# An antibody Fv against an aryl carrier domain

The target was an aryl carrier domain-containing protein from Pseudonocardiaceae.

Target sequence: MADELTLEAVREQVAELLYEDPSELTDDEDLIDWGLDSVRIMTLVEQWRKQGVQITFADLAERPTLADWWKVIEPKLG

Starting Fv, with heavy (H:) and light (L:) chains each numbered sequentially: VH: EVTLKESGPALVKPTQTLTLTCTFSGFSSSVKDVRVGWIRQPPGKALEWLANILKKDKKYYNPSLKNRLTISKDTSKNQVVLTMTNMDPVDTATYYCARYTLLKISVWGQGTMVTVSS VL: DIQMTQSPSSLSASVGDRVTITCLASEDIYDLLAWYQQKPGKAPKLLIYAASTLESGVPSRFSGSGSGTDYTLTISSLQPEDFATYYCQQLFRLPWTFGGGTKVEIK

Modelled complex:
């Protein structure tokens, strides 16, 4: 269900939404500062929910970095 | 502890350009590290969002006012600056700067009243 | 743009009354709703964010509920210091939009 989702895939999906090169996004930078907004985060949440990852907007909003997101996502993979 | 204070003219004539500044204190570092928004409130009316500026200088403007607004950071003075062109009496309002997150507007300045009249 | 319809526009209540204020969004805002209190001549003060989370230092008589498009602020036992105007705000989509406000008057 969610076995295809990796940190690299998350980075690529985020970079695509931001119109950025994935190599420019570091694991520890605040993604809001790159222009990530609530609509884009909700888009990702819905996409990952369709893949079976039971994640909420609140899970991602507190610490919006790739590293912190991966800490929330990884345990929820099957 | 974060505090914000707006400053600018109390009176502006129609067609003139309004320049407002938001000054920060209590931050650990420079204005580069903050996200700031501007909101206004006409007397007795609802709040209206104007503009946001992010830590990396991405900028967002209310589309209804986009051609009139410019937001920027002045790191030498530790300020965020809002410029609004072609002022009109309907722009009479209290103008607030504020810090925000994805979930809330957490810290508001005290507000500065701007009256636009000839 | 997301329209926020707030009701009632004003109300009068007695100390100790339970007060409810509603806010309707024109589309789903996914609980990205905040409630603010504003007293005359003052900046708004955050009460509740994420629809139901109480901001630190705000009295527990304030609560928020709702989801989707329908949200409610409740004051369980109105106090004299609660005389103010209350606003909801959605933070889901720019432009951020606010409700028209609810003026609460103490009888």
């Amino acid at each position: 269900m969610a076995d295809e989702l990796t940190l690299e895939a998350v980075r690529e999906q985020v970079a695509e939404l931001l119109y950025e090169d994935p190599s420019e996004l570091t694991d520890d930078e605040d993604l809001i500062d790159w222009g990530l907004d609530s609509v884009r985060i909700m888009t990702l949440v819905e996409q990952w929910r369709k893949q079976g990852v039971q994640i909420t907007f609140a899970d991602l909003a507190e610490r919006p970095t790739l590293a912190d997101w991966w800490k929330v996502i990884e345990p929820k993979l099957g | 502890e974060v505090t914000l204070k707006e400053s600018g003219p109390a009176l502006v004539k129609p067609t003139q350009t309004l320049t407002l500044t938001c000054t920060f204190s209590g931050f650990s570092s420079s204005v580069k590290d903050v996200r700031v928004g501007w909101i206004r409130q006409p007397p007795g009316k609802a709040l209206e969002w104007l503009a946001n500026i992010l830590k990396k200088d991405k900028k967002y403007y209310n589309p209804s006012l986009k051609n009139r607004l410019t937001i920027s950071k002045d790191t030498s003075k530790n300020q965020v600056v809002l410029t609004m062109t072609n002022m009109d009496p309907v722009d009479t309002a209290t103008y607030y700067c504020a810090r925000y997150t994805l979930l809330k507007i957490s810290v508001w300045g005290q507000g500065t009243m701007v009256t636009v009249s000839s | 743009d997301i329209q926020m319809t707030q009701s009632p526009s004003s109300l009068s209540a007695s100390v100790g009354d339970r007060v409810t204020i509603t806010c309707l969004a024109s589309e789903d805002i996914y609980d990205l709703l905040a409630w603010y209190q504003q007293k005359p001549g003052k900046a708004p003060k955050l009460l509740i964010y994420a629809a139901s989370t109480l901001e630190s230092g705000v009295p527990s008589r304030f609560s928020g509920s709702g989801s989707g498009t329908d949200y409610t602020l409740t004051i369980s036992s109105l106090q004299p210091e609660d005389f103010a105007t209350y606003y909801c705000q959605q933070l889901f989509r720019l432009p951020w939009t606010f409700g028209g406000g609810t003026k609460v008057e103490i009888k």

All structures and binding effects described here were computed, and none was measured.

## CDR-H2 and the acidic patch

In round 1, following H:L54G + H:K55P, the target was predicted to be bound less well than by the parent, meaning the best design so far. In CDR-H2, proline still touched target D33 but lacked lysine's salt bridge, and glycine gave up leucine's glancing contacts with target I32, D33 and G35. H:R35 also lost contact with target I32. Neither swap could be blamed alone.

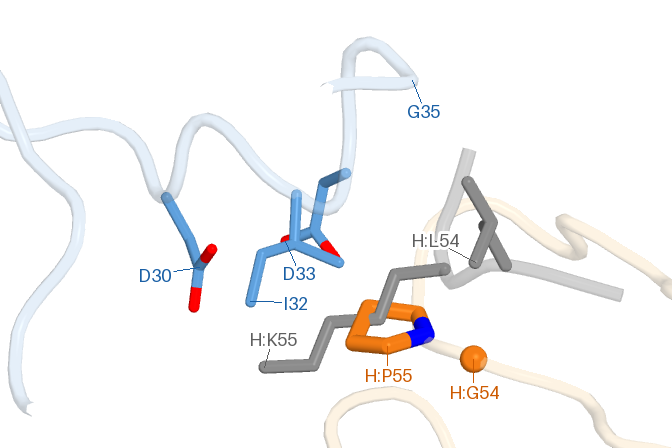
H:L54G + H:K55P, with old side chains in gray, new ones in orange and target D30, I32, D33 and G35 in blue. Each close-up shows one of several predicted models, with close polar atoms joined by dashes; some don't hold up in repeat predictions, and the text doesn't count them.

In round 2, the computed affinity of the H:K56N variant came out about even with the parent, which was retained. Lysine had formed a salt bridge with target E29 and rested against D33 and W34. Asparagine kept only the D33 contact but added a hydrogen bond to its backbone, which may have offset the losses.

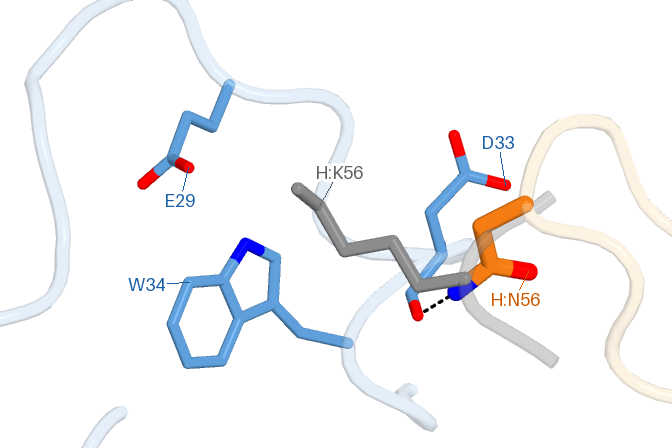
H:K56N with target E29, D33 and W34.

With H:K55D + L:F92N in round 3, the complex was expected to be far less stable. The variant could not be placed reliably on the target. Aspartate may have been repelled by target D33, lysine's former partner, while the CDR-L3 swap removed a ring that had covered target S38 and V39.

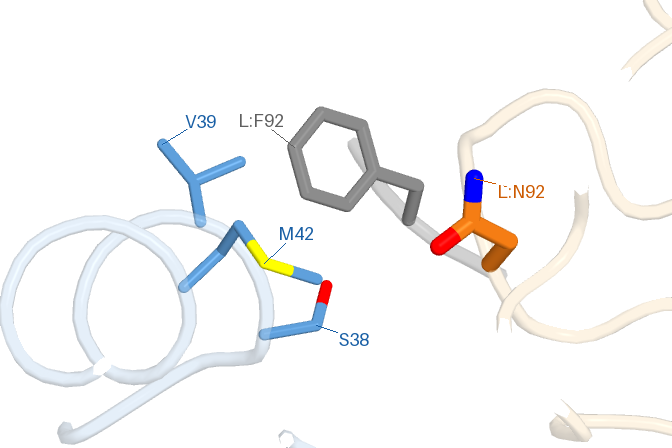
L:F92N with target S38, V39 and M42.

## The CDR-H3 loop

Relative to the parent, H:L102K in round 4 greatly weakened the modelled association. This CDR-H3 leucine had nestled against target I32, D37 and A61. No dependable binding geometry emerged for lysine, but burying a charge beside nonpolar side chains was probably costly, even with an aspartate nearby.

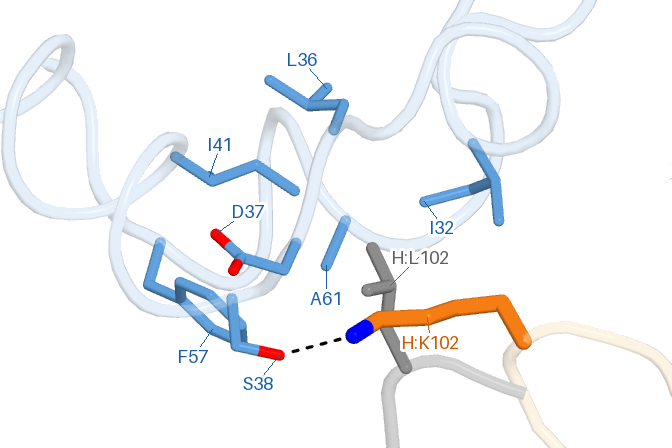
H:L102K with target residues including I32, D37 and A61.

In round 5, H:L102D + L:L94W sharply weakened predicted binding, leaving the arrangement of the complex uncertain. Aspartate plausibly suited the leucine's site poorly, being charged and facing target D37. L:L94 had made no lasting target contact, though a bulky tryptophan there could have contributed.

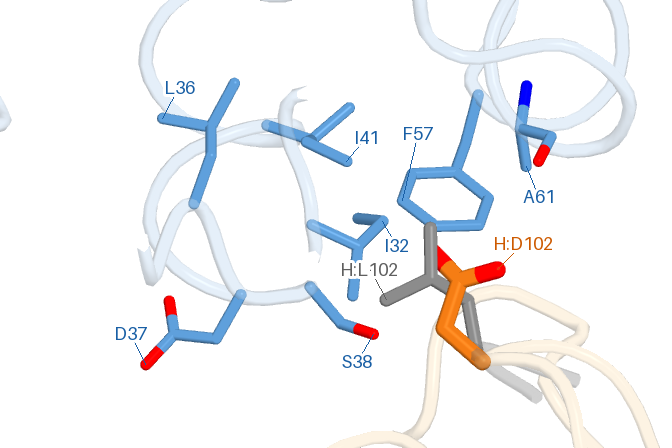
H:L102D with target residues including I32, D37 and A61.

## CDR-H2, CDR-L1 and CDR-H1

Following H:K55P + L:L32V in round 6, the target was predicted to be bound better, and this variant replaced the starting design as parent. Proline touched target D33 without the salt bridge, and valine in CDR-L1 kept leucine's contact with target F57. Elsewhere, H:K58 gained a salt bridge to target E20, while L:L91 lost its backbone hydrogen bond to target S38. The interface may have settled differently, but neither swap could take sole credit.

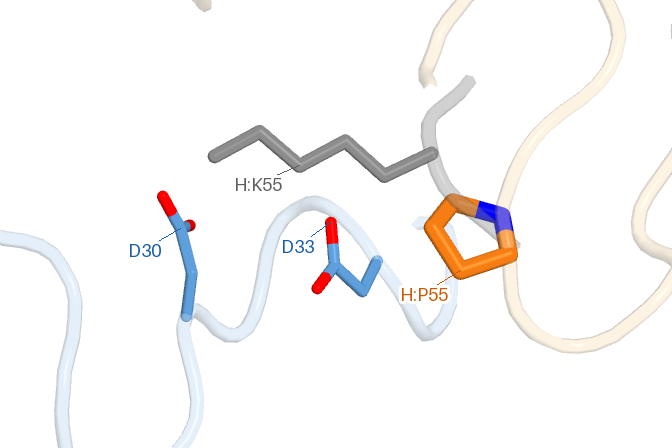
H:K55P with target D30 and D33.

In round 7, the computed affinity of the H:S29L + H:R35G + H:V36A + L:V32L variant fell far behind the parent's, with no trustworthy placement. Of the CDR-H1 residues changed, only H:R35 had steadily engaged the target, pairing with D30 and D33 and leaning on I32. Its removal was a likely cause, though the other swaps, including the reversion beside target F57, clouded the comparison.

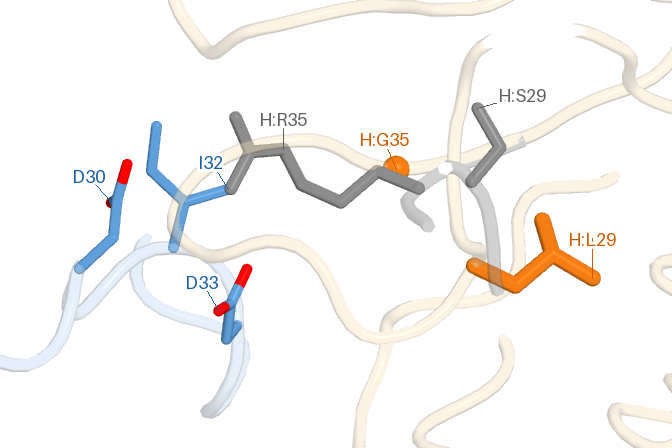
H:R35G and H:S29L, overlaid on the earlier design's pose, with target D30, I32 and D33.

Once the binder acquired L:Y30V in round 8, the complex was expected to be more stable, and the swap was carried forward. Tyrosine in CDR-L1 had touched target M42, whereas valine reached both M42 and F57. H:L102 also gained contact with target S38. A compact nonpolar side chain apparently fitted this hydrophobic patch better than the large ring.

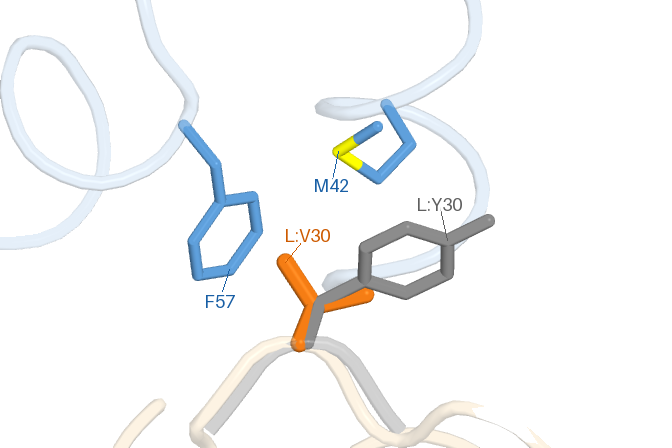
L:Y30V with target M42 and F57.

Relative to the new parent, H:R35G in round 9 greatly weakened the modelled association. Glycine retained neither the salt bridges to target D30 and D33 nor the contact with I32, and a new backbone hydrogen bond between H:K56 and target D33 did not compensate. This lone swap pointed to arginine as an anchor, probably because its broad, positive tip could serve both carboxylates.

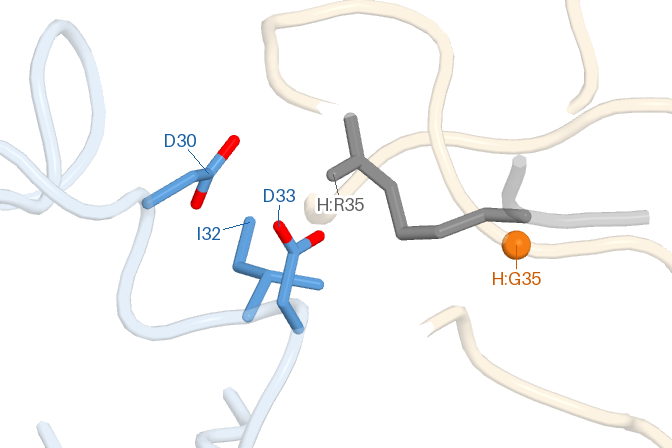
H:R35G with target D30, I32 and D33.

In round 10, H:R35L + H:L54N + H:L103V + L:V30I severely reduced predicted binding. In the parent, H:L54 had touched target I32, H:L103 target A61, and L:V30 target M42 and F57. The new contacts could not be established. Losing the arginine's charge may have been enough, so the result said little about the other swaps.

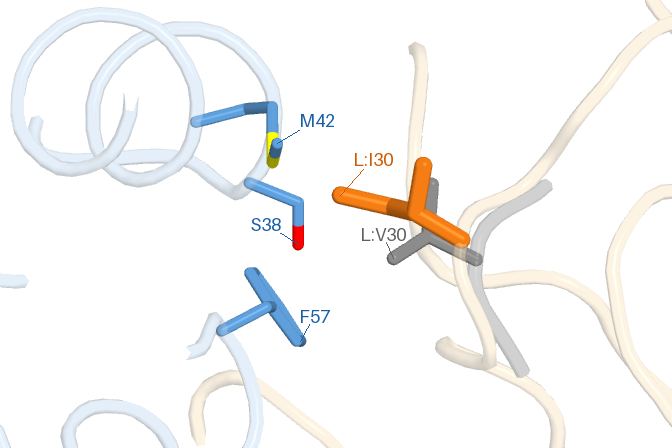
L:V30I with target S38, M42 and F57.

## CDR-H3 and CDR-L3

Following H:L102M in round 11, the target was predicted to be bound less well. Leucine had contacted target I32, D37, S38, I41 and A61; methionine lost S38 but extended to L36 and P64. Wider reach did not help, perhaps because the flexible, unbranched chain fitted less snugly.

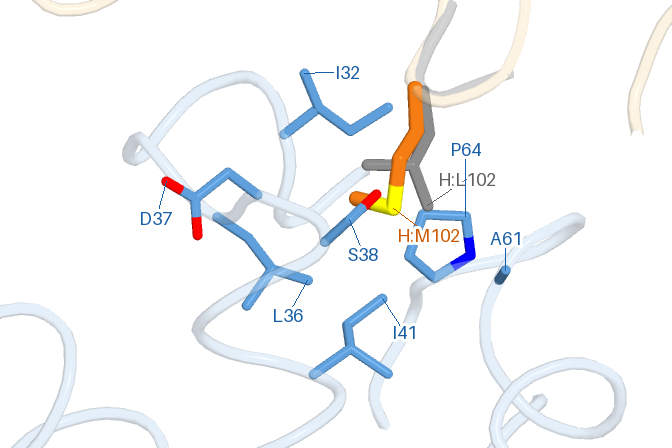
H:L102M with target residues including I32, L36, S38 and P64.

In round 12, the computed affinity of the H:V36A + H:Y100H + H:T101S + L:R93D variant came out ahead, making it the parent. The heavy-chain positions had no persistent target contact before or after. L:D93 kept arginine's contact with target V39 but sat near the like charge of D37, normally a liability, so these contacts did not explain the gain. Indirect effects were possible: H:K56 gained contact with target D33, L:V32 reached target S38, and H:L103 shifted from target A61 to F57.

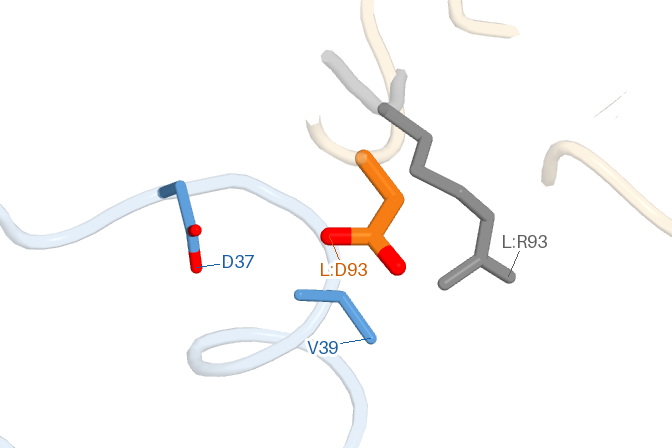
L:R93D with target D37 and V39.

## CDR-H2 and its neighboring loops

With H:L54A + H:L103F in round 13, the complex was expected to be far less stable, and its geometry was unresolved. H:L54 had only grazed target I32, D33 and G35, while H:L103 had rested on target F57. Phenylalanine may have crowded that surface, or alanine may have left a gap.

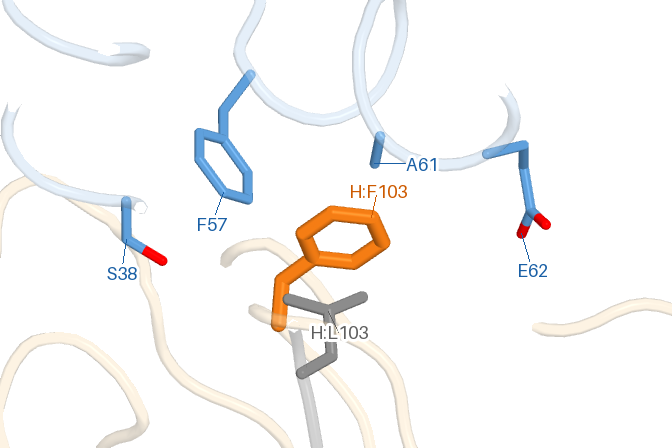
H:L103F with target S38, F57, A61 and E62.

Relative to the parent, H:P55N in round 14 greatly weakened the modelled association. Both residues touched target D33, but H:L102 and L:V32 lost target S38, and L:F92 lost its backbone hydrogen bond with target V39. New contacts of H:L54 with target D33 and H:L103 with target A61 did not make up the difference. Asparagine, offering neither proline's rigidity nor the original lysine's charge, may have let the interface slip.

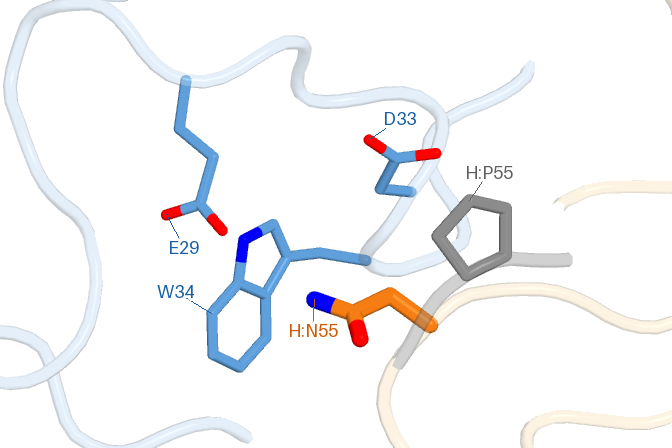
H:P55N with target E29, D33 and W34.

In round 15, H:K58Y + H:Y60L + H:L102W + L:F92I sharply weakened predicted binding and yielded no credible placement. The swaps removed the H:K58 charge that paired with target E20, and the L:F92 ring lying over target S38, V39 and M42. H:Y60 had merely brushed target W34 and G35. Tryptophan may also have overfilled the H:L102 site, but the effects could not be separated.

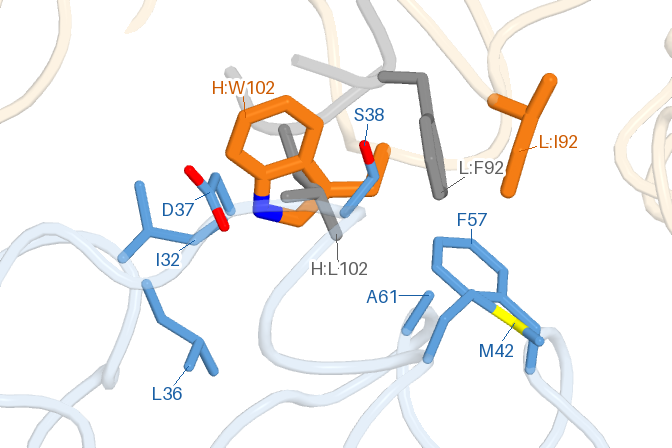
H:L102W and L:F92I with target residues including I32, S38, M42 and A61.

## The whole interface

The best design came from round 12 and was predicted to bind far better than the start. It carried H:V36A + H:K55P + H:Y100H + H:T101S + L:Y30V + L:L32V + L:R93D.

Final sequence: VH: EVTLKESGPALVKPTQTLTLTCTFSGFSSSVKDVRAGWIRQPPGKALEWLANILPKDKKYYNPSLKNRLTISKDTSKNQVVLTMTNMDPVDTATYYCARHSLLKISVWGQGTMVTVSS VL: DIQMTQSPSSLSASVGDRVTITCLASEDIVDVLAWYQQKPGKAPKLLIYAASTLESGVPSRFSGSGSGTDYTLTISSLQPEDFATYYCQQLFDLPWTFGGGTKVEIK

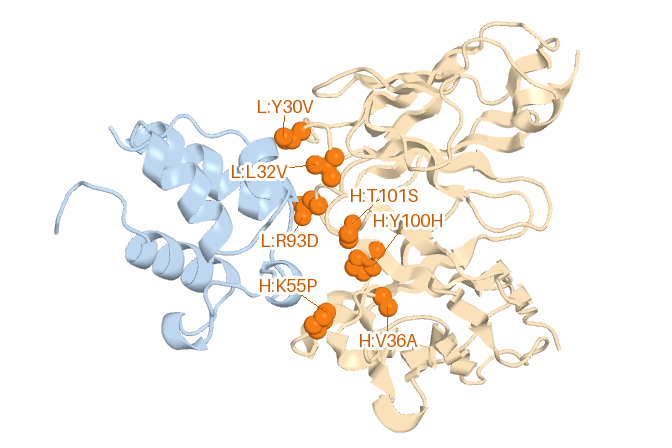
The final complex, with the target pale blue, the binder pale orange and side chains that differ from the start as orange spheres.

The predictions favored positive charge facing the target's acidic patch, above all H:R35 against D30 and D33. H:K58 and H:K56 paired with target E20 and E29 respectively, although asparagine served about as well at H:56. At H:55, proline was strongly preferred to asparagine.

On the target's nonpolar surface, they favored moderately sized aliphatic side chains: leucine at H:102 against I32, I41 and A61, and valine at L:30 against M42 and F57. L:V32, H:L103 and the aromatic L:F92 completed the cover over target S38, V39 and F57, though these positions were never varied alone.

The clearest things to avoid were removing H:R35 and putting a charge at H:102, where even methionine was predicted to weaken binding.